# Side-chain substitutions in a nanobody directed at a DUF7674 protein

The surface that this nanobody covers on its target, a DUF7674 domain-containing protein from Sphingobacterium, is largely helical and mixes hydrophobic side chains with polar and charged ones.

Target sequence: MKDQDLFIKELIQLFPSLKEEFLDEDYRDSMTFQIGRFKRFIQQAIAKNDLITFDVMVDFLTKNLPLVDKRVQNAIYLSFLGKLDFSKNPDFKKRLGLHLGEAYTNIENYNNSPRNNRGTE

Starting nanobody: QVQLQESGGGLVQPGGSLRLSCAASGFTFSDENMYWVRQAPEKGLEWVSTILAVGGITYYKDSVKGRFTVSRDNAKNTLYLQMNSLKPEDAAQYYCATGLSSHPHVAYRGQGTQVTVSS

Modelled complex:
């Protein structure tokens, strides 16, 4: 299973512009900050209508979610995918594909439920 | 001057094959992630494949996985796309592209090469 260090290394290889921010000594050991910066990077791609960056991210995460450890997997779901905002470019939501799209919808439904998470499905 | 020149497009029947090439200059090719993208008439740009500078790791849009193979030859500054089992929905203008490491977007692409799939 891929741990935080290997996942972040591969993410930097895919998106080299993240390197300085991820390896900044204030943040280099914090998965929460690193995943938050990755979320911001993709949020900027959505805002700028950068379809290629977004689609590459979707393929990368779809491939990696079954290969990463549970701590990394939870961070991807809760700190990245569930925090994406598609309001400026709603068509990007459709580009998540089947697996990530279902995961996003499930997280969105949970977050929007009015305090009755056990029986509102 | 970043320059990308695609070639190898043409007319092919469904089920046929084509190999696209992209000659690159004006940047250190071996340092950059490279992309294939395509555009059909009246449609937006669609990502097809990525090959990383590091390790030659490849990524593909789901609809082309198993049919297309991206590769690179760093000694020749050339990117390739082997397209097998071509379908009518693959018909498009194909572009190679790169963002360079300091750019957050895929900012550079060539003029493209046309792939036509007809019965």
């Amino acid at each position: 299973m891929k741990d935080q260090d290997l996942f972040i290394k591969e993410l930097i290889q895919l998106f080299p512009s993240l390197k300085e921010e991820f390896l900044d000594e204030d943040y280099r050991d914090s998965m929460t900050f690193q995943i938050g910066r990755f979320k911001r990077f993709i949020q900027q791609a959505i805002a700028k209508n950068d379809l290629i960056t977004f689609d590459v991210m979707v393929d990368f995460l779809t491939k990696n979610l079954p290969l990463v450890d549970k701590r990394v997997q939870n961070a991807i779901y809760l700190s990245f995918l569930g925090k994406l905002d598609f309001s400026k470019n709603p068509d990007f939501k459709k580009r998540l594909g089947l697996h990530l799209g279902e995961a996003y919808t499930n997280i969105e439904n949970y977050n929007n439920s009015p305090r009755n998470n056990r029986g509102t499905e | 001057q970043v320059q990308l020149q695609e070639s190898g497009g043409g007319l092919v029947q469904p089920g046929g094959s084509l190999r696209l090439s992209c000659a690159a200059s004006g940047f250190t090719f071996s340092d950059e992630n490279m992309y294939w993208v395509r555009q059909a008439p009246e449609k937006g740009l669609e990502w097809v494949s990525t090959i990383l500078a590091v390790g030659g790791i490849t990524y593909y849009k789901d609809s082309v996985k198993g049919r297309f193979t991206v590769s690179r030859d760093n000694a020749k500054n050339t990117l390739y796309l082997q397209m097998n089992s071509l379908k009518p929905e693959d018909a498009a203008q194909y572009y190679c592209a790169t963002g360079l490491s300091s750019h957050p977007h895929v900012a550079y692409r060539g003029q493209g090469t046309q792939v036509t799939v007809s019965s």

Numbering runs sequentially along each chain and follows no antibody scheme. Initially, CDR1 and CDR2 meet target Gln13 and Leu14, CDR1 and the framework cover target Ile52 and Val56, and CDR3 reaches target Lys48 and Asp50. Every structure and binding outcome described here is computed, and none is measured. Each mutant is made from the best binder so far, the incumbent, and compared with it.

## Ile57→Trp

Ile57 in CDR2 only grazes target Gln13. With the incumbent as the baseline, tryptophan here lowers predicted affinity. The mutant cannot be placed reliably on the target, so crowding by the larger ring remains a conjecture.

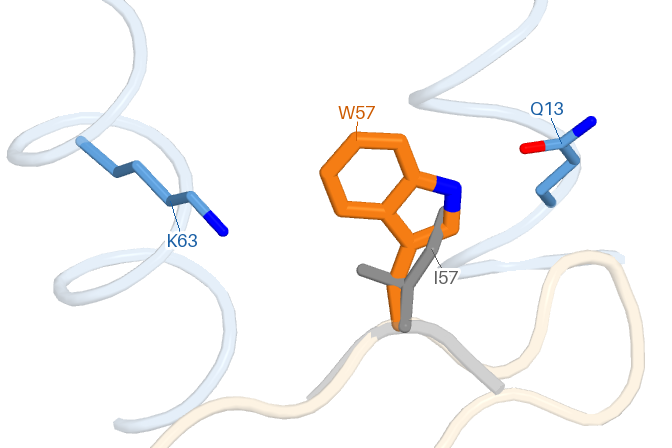
Ile57→Trp overlaid on the earlier pose, with the old side chain in gray, the new one in orange, and target Gln13 and Lys63 in blue. In every panel, a dashed line is a polar contact in that particular model; a bond that most other predictions lack is treated as absent in the text.

## Val106→Pro

Val106 in CDR3 rests against target Ile52. Once proline replaces it, the predicted interaction is about as strong as before, and the incumbent stays. The mutant's pose is uncertain, but another small, nonpolar residue appears acceptable.

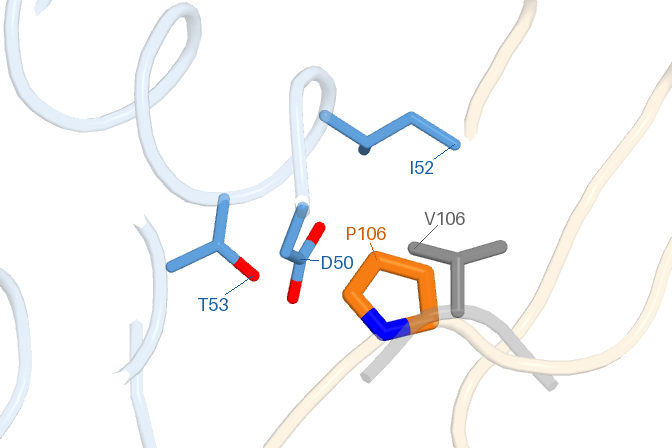
Val106→Pro beside target Asp50, Ile52 and Thr53.

## Val106→Lys

The same valine, next to target Ile52, now becomes lysine. This substitution weakens predicted affinity. No dependable pose emerges, although a charge plausibly suits this hydrophobic neighbour less than valine or proline does.

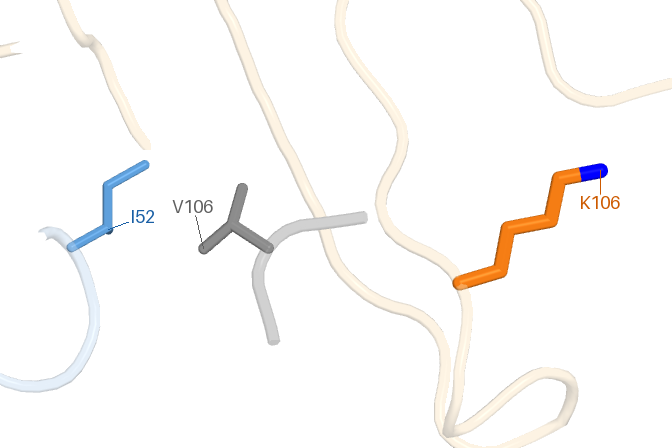
Val106→Lys overlaid on the earlier pose, with target Ile52.

## His105→Phe/Val106→Ile

In CDR3, His105 lies against target Lys48 and Asp50 and hydrogen-bonds to the latter, while Val106 meets target Ile52. If the binder undergoes both substitutions, its complex is expected to form less readily. The new contacts are unresolved, and neither change can be blamed individually.

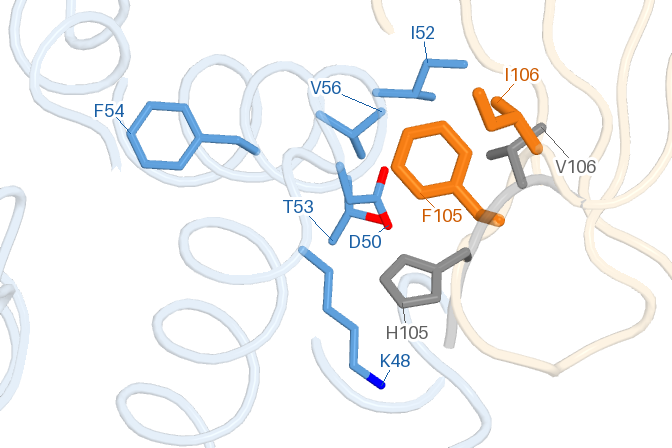
His105→Phe/Val106→Ile overlaid on the earlier pose, near target Lys48, Asp50 and Ile52.

## Tyr59→Met

Tyr59 in CDR2 leans on target Leu14 and Phe60. The methionine mutant is a weaker predicted binder than the incumbent. Its placement is unclear, but a flexible chain may cover this hydrophobic patch less well than a rigid ring.

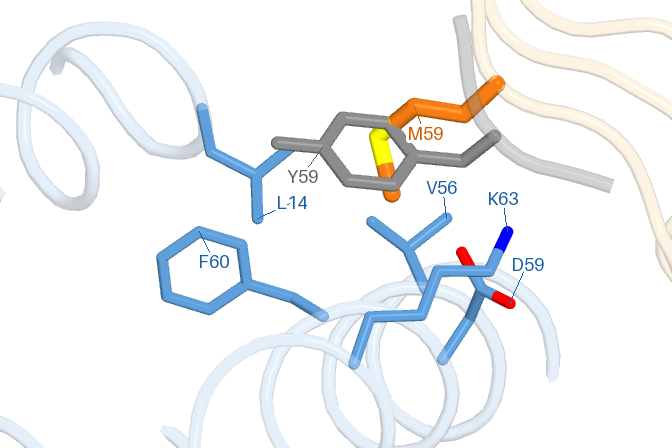
Tyr59→Met near target Leu14, Val56 and Phe60.

## Ser101→Ile

Ser101 in CDR3 lightly brushes target Pro16 and Ser17. Relative to the incumbent, isoleucine greatly raises predicted affinity and is carried forward.

Ile101 settles against target Pro16, a nonpolar ring suited to a hydrocarbon partner. Elsewhere, binder Asp62 gains a salt bridge to target Lys63 and binder Pro104 meets target Ser17, while binder Leu45 and Val106 leave target Ile52. The benefit may therefore reflect a wider adjustment of the interface as well as the local contact.

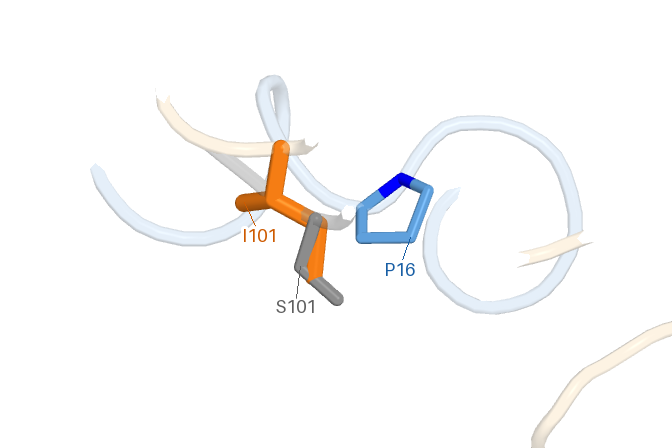
Ser101→Ile beside target Pro16.

## His105→Tyr

Binder His105 now nestles among target Phe41, Gln44, Ala45, Lys48 and Asp50, hydrogen-bonding to Asp50 and the Phe41 backbone. Once it becomes tyrosine, modelled binding is essentially preserved, and the substitution is not retained.

Tyrosine keeps these neighbours and the backbone bond but loses the bond to Asp50. Binder Val106 may compensate, since its backbone now bonds to target Asp50 and it regains contact with target Ile52.

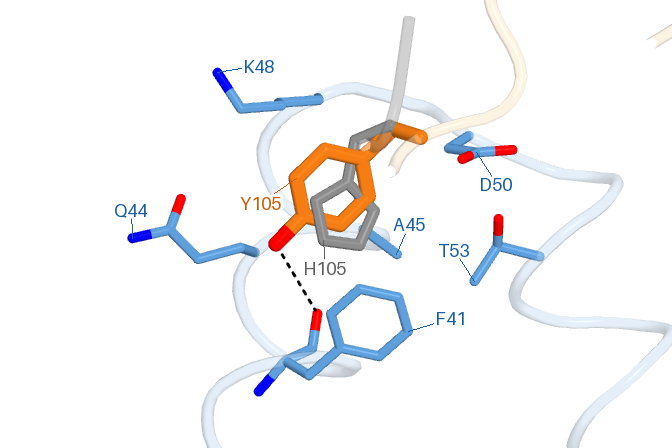
His105→Tyr among target Phe41, Gln44, Ala45, Lys48 and Asp50.

## Gly55→Asn

Gly55 in CDR2 has no persistent contact with the target. Asparagine improves predicted affinity, and this mutant becomes the incumbent. The new amide hydrogen-bonds to target Gln13, which probably helps by engaging a polar partner that glycine cannot reach.

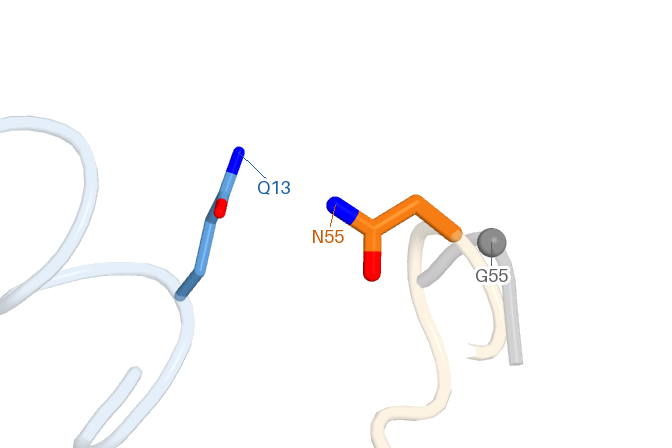
Gly55→Asn beside target Gln13.

## Val54→Gly/Gly99→Tyr

Val54 in CDR2 rests on target Gln13, whereas Gly99 in CDR3 makes no lasting contact. With both substitutions, the complex is predicted to form more readily, and the pair is carried forward.

Tyr99 lies against target Asp50 and Ile52 and hydrogen-bonds to Asp50 and Thr53, including the Thr53 backbone. Gly54 gives up target Gln13, and binder Ile101 leaves target Pro16. Tyrosine's ring and hydroxyl suit this mixed polar and nonpolar patch, but their contribution cannot be separated from that of removing the valine.

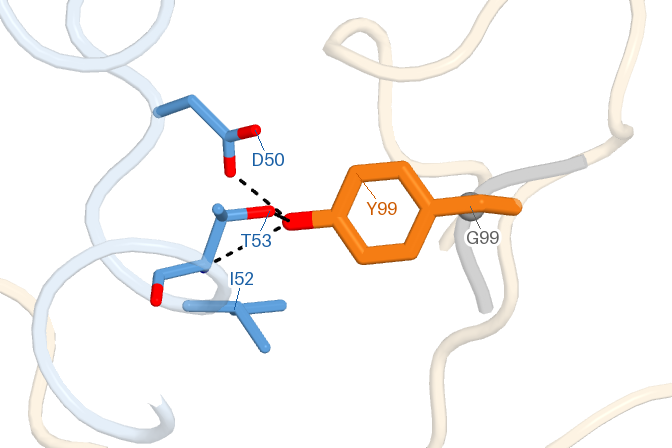
Gly99→Tyr with target Asp50, Ile52 and Thr53.

## Tyr35→Trp

Tyr35 in CDR1 covers target Ile52 and Val56. The tryptophan mutant is predicted to bind more weakly than the incumbent. It touches the same residues, so the contacts do not explain the loss, although the broader ring may fit less comfortably.

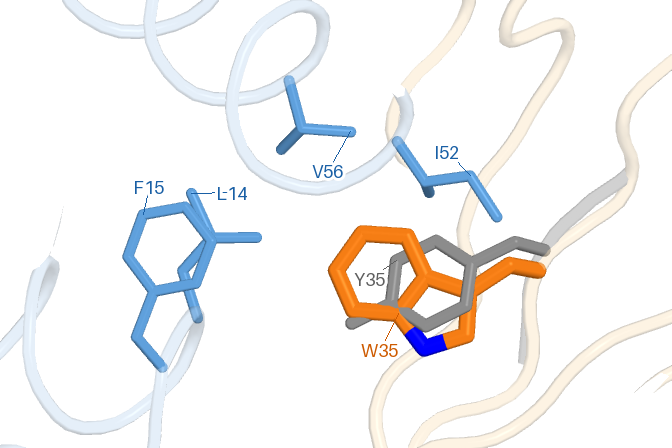
Tyr35→Trp near target Leu14, Phe15, Ile52 and Val56.

## His105→Phe

Binder His105 still sits between target Phe41 and Asp50, hydrogen-bonded to both. Against the incumbent, phenylalanine keeps predicted affinity near baseline and is not adopted.

The new ring retains target Phe41, Gln44, Ala45 and Lys48 without the hydrogen bonds, suggesting that aromatic packing is sufficient. This also casts suspicion on Val106→Ile in the earlier pair, although that mutant has a different background.

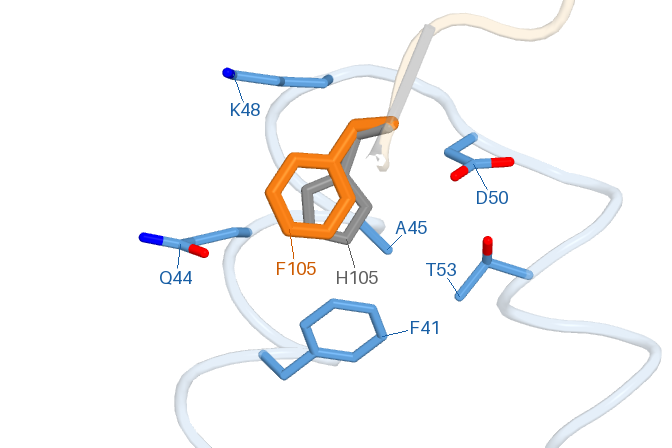
His105→Phe among target Phe41, Gln44, Ala45, Lys48 and Asp50.

## Ile101→Ser

Binder Ile101, now resting on target Ser17, reverts to serine. Once this is done, the computed interaction is about as strong as in the incumbent, which keeps its isoleucine. Serine only skims Ser17. Isoleucine's earlier advantage seems to depend on context, perhaps because its contact with target Pro16 has already gone.

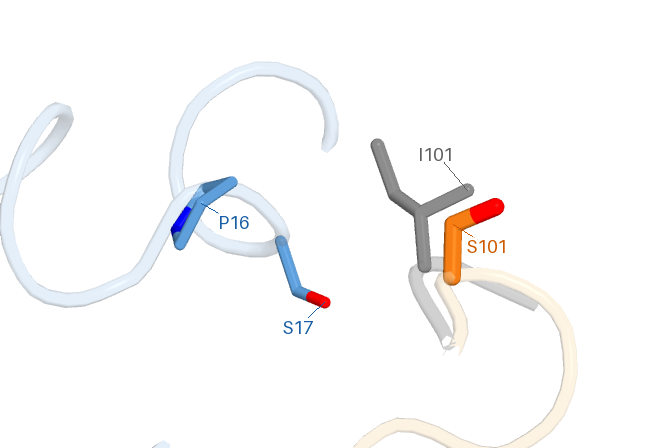
Ile101→Ser beside target Pro16 and Ser17.

## Leu52→His/Tyr59→Leu

In CDR2, Leu52 lies over target Gln13 and Leu14, and Tyr59 also meets Leu14. The double substitution sharply weakens predicted affinity and leaves no trustworthy pose. Adding polarity while removing the tyrosine ring may spoil the hydrophobic cover of Leu14, but the share of each change is unknown.

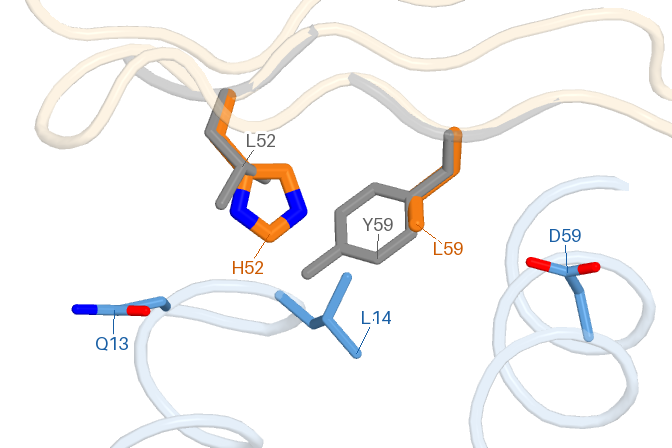
Leu52→His/Tyr59→Leu overlaid on the earlier pose, with target Gln13, Leu14 and Asp59.

## Ile101→Ser/His105→Phe

Binder Ile101 touches target Ser17, and binder His105 bridges target Phe41 and Asp50. If both are replaced, the complex is expected to form about as readily, so the incumbent stands. Serine makes only glancing contact with Ser17, while phenylalanine keeps target Phe41, Gln44, Ala45 and Lys48. Each behaves as it does alone, suggesting that neither incumbent residue masks the loss of the other.

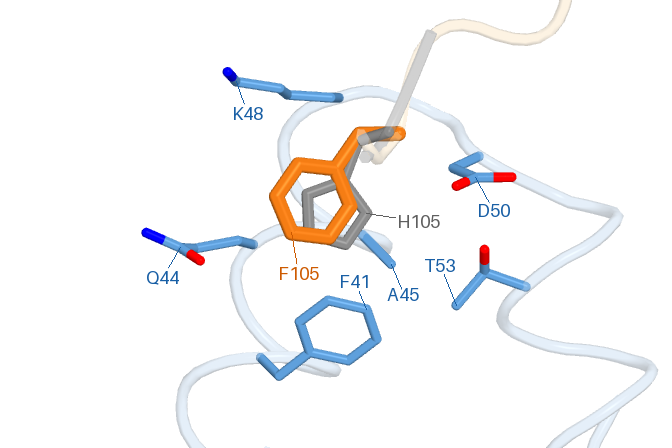
His105→Phe in the double mutant, with target Phe41, Gln44, Ala45 and Lys48.

## Leu52→Trp

Binder Leu52, against target Gln13 and Leu14, is now changed alone. The tryptophan mutant is a far weaker predicted binder than the incumbent. Its geometry is uncertain, but since tryptophan is also hydrophobic, size or shape is the likely problem.

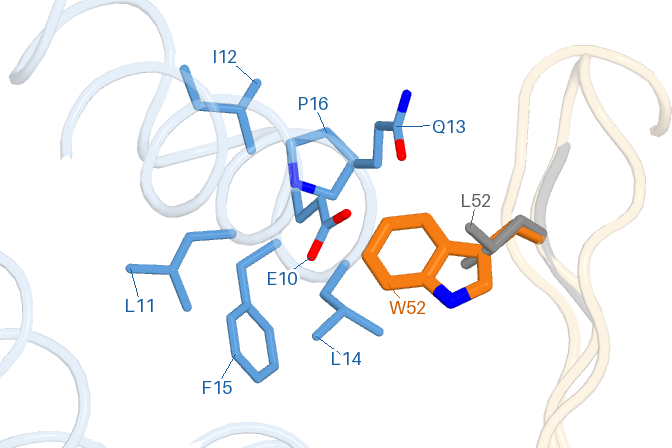
Leu52→Trp overlaid on the earlier pose, along target Glu10 to Pro16.

## Pro104→Asn

Pro104 in CDR3 makes only faint contact with target Ser17, Phe41, Asp50 and Thr53. Compared with the incumbent, asparagine greatly lowers predicted affinity.

Asn104 finds no stable partner on the target. Binder Ile101 regains target Pro16, but binder His105 loses its contact with target Phe41 and Gln44 and its bond to the Phe41 backbone. Proline's constrained backbone probably holds the loop in a shape that positions the neighbouring ring.

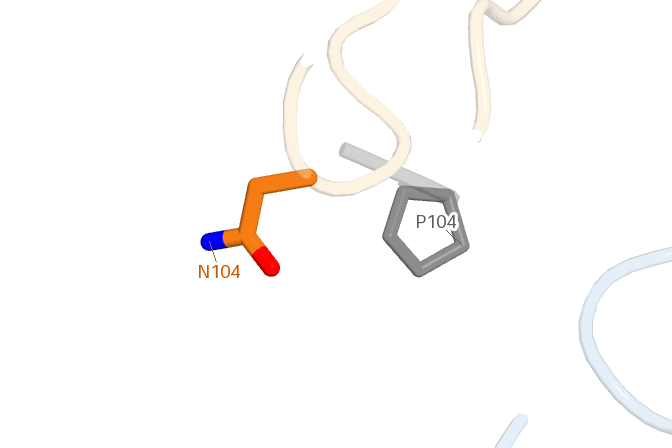
Pro104→Asn with the old binder overlaid on the new pose and no target residue near enough to draw.

## Asn55→Ser/Pro104→Ser

Binder Asn55 by now only grazes target Gln13, and binder Pro104 lightly touches target Ser17, Phe41, Asp50 and Thr53. Once both become serine, the modelled interaction is severely undermined.

The binder shifts, with Ser55 hydrogen-bonding to target Asp59 through backbone and side chain and touching target Thr62. Meanwhile binder Trp47 loses its packing against target Asp55, and binder Tyr99 disengages from target Asp50. A structural role for proline would fit this result, although the pair does not isolate it.

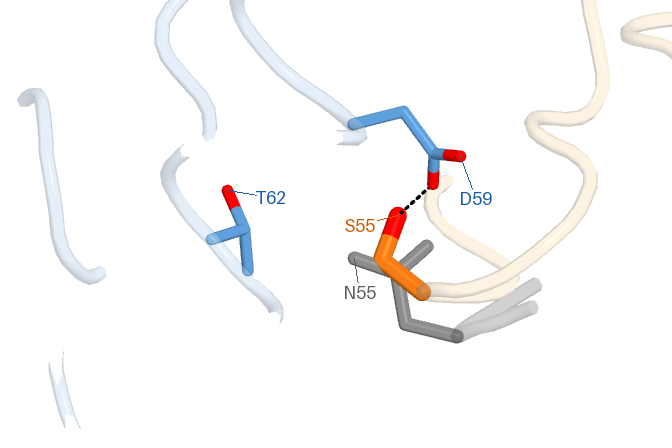
Asn55→Ser near target Asp59 and Thr62, with the old binder overlaid on the new pose.

## Tyr35→Val/Leu52→Ile

Binder Tyr35 spans target Ile52 and Val56, and binder Leu52 meets target Gln13 and Leu14. Together these substitutions weaken predicted affinity.

Val35 reaches target Ile52 but not Val56, while the new isoleucine keeps leucine's partners and binder Asn55 recovers its bond to target Gln13. Reduced cover of Val56 is a plausible cause, though the altered branching in CDR2 may also matter.

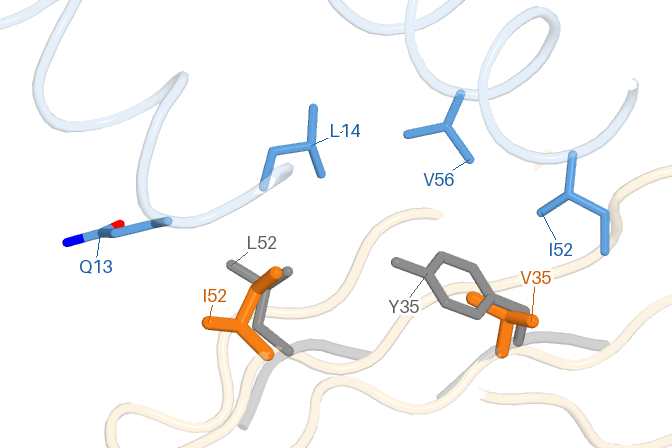
Tyr35→Val/Leu52→Ile with target Gln13, Leu14, Ile52 and Val56.

## Asn33→Leu/Thr50→Gln

Asn33 in CDR1 hydrogen-bonds to the backbone of target Gln13 and Leu14, while Thr50 in CDR2 just reaches target Val56. If the binder takes both substitutions, its complex is predicted to form much less readily. No reliable arrangement emerges. Leucine's side chain cannot supply those bonds and glutamine may crowd the interface, so either or both could be responsible.

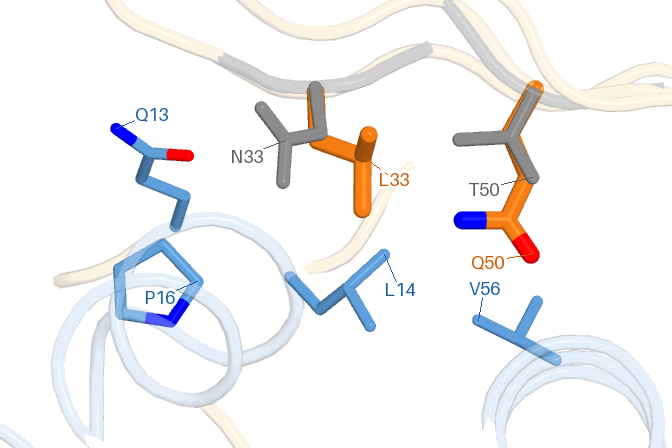
Asn33→Leu/Thr50→Gln overlaid on the earlier pose, with target Gln13, Leu14, Pro16 and Val56.

## Val54→Gly/Gly55→Asn/Gly99→Tyr/Ser101→Ile

The best design overall carries these four substitutions. Its interface is modelled with confidence, and it is predicted to bind far better than the starting nanobody.

Final sequence: QVQLQESGGGLVQPGGSLRLSCAASGFTFSDENMYWVRQAPEKGLEWVSTILAGNGITYYKDSVKGRFTVSRDNAKNTLYLQMNSLKPEDAAQYYCATYLISHPHVAYRGQGTQVTVSS

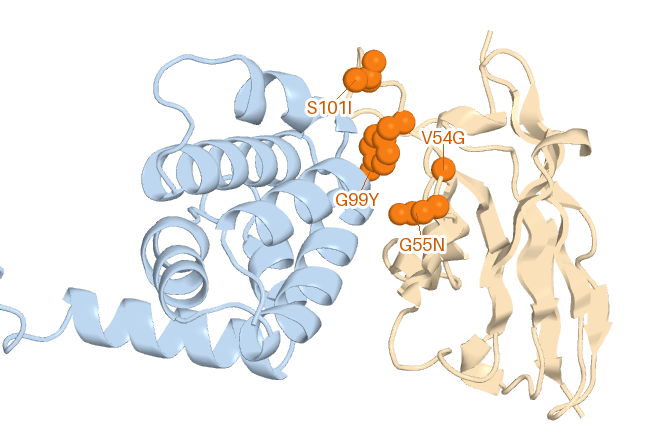
The whole final complex, with the target in pale blue, the binder in pale orange and side chains that differ from the start as orange spheres.

The predictions favor closely fitted cover of two hydrophobic patches. Around target Leu14, they favor binder Leu52 and aromatic Tyr59, with the Asn33 amide bonding to the target backbone and polar Asn55 near target Gln13. Over target Ile52 and Val56, they favor binder Tyr35, accompanied by framework Val37 and Trp47. Those framework contacts, like the salt bridge from binder Asp62 to target Lys63, are untested by substitution.

In CDR3, the predictions favor Tyr99 against target Asp50, Ile52 and Thr53, at least alongside Gly54 in CDR2. They also favor proline at binder position 104 and a flat ring at 105, where histidine, tyrosine and phenylalanine serve about equally. Binder Ile101 helps greatly in the starting background but is dispensable in the final one.

The binder changes they disfavor are tryptophan at 35, 52 or 57, methionine at 59, lysine at 106 and loss of Pro104. Shrinking Tyr35 and replacing Asn33 also look unfavorable, though the evidence comes only from paired substitutions. On this surface, predicted affinity appears to depend more on fit and loop shape than on added bulk.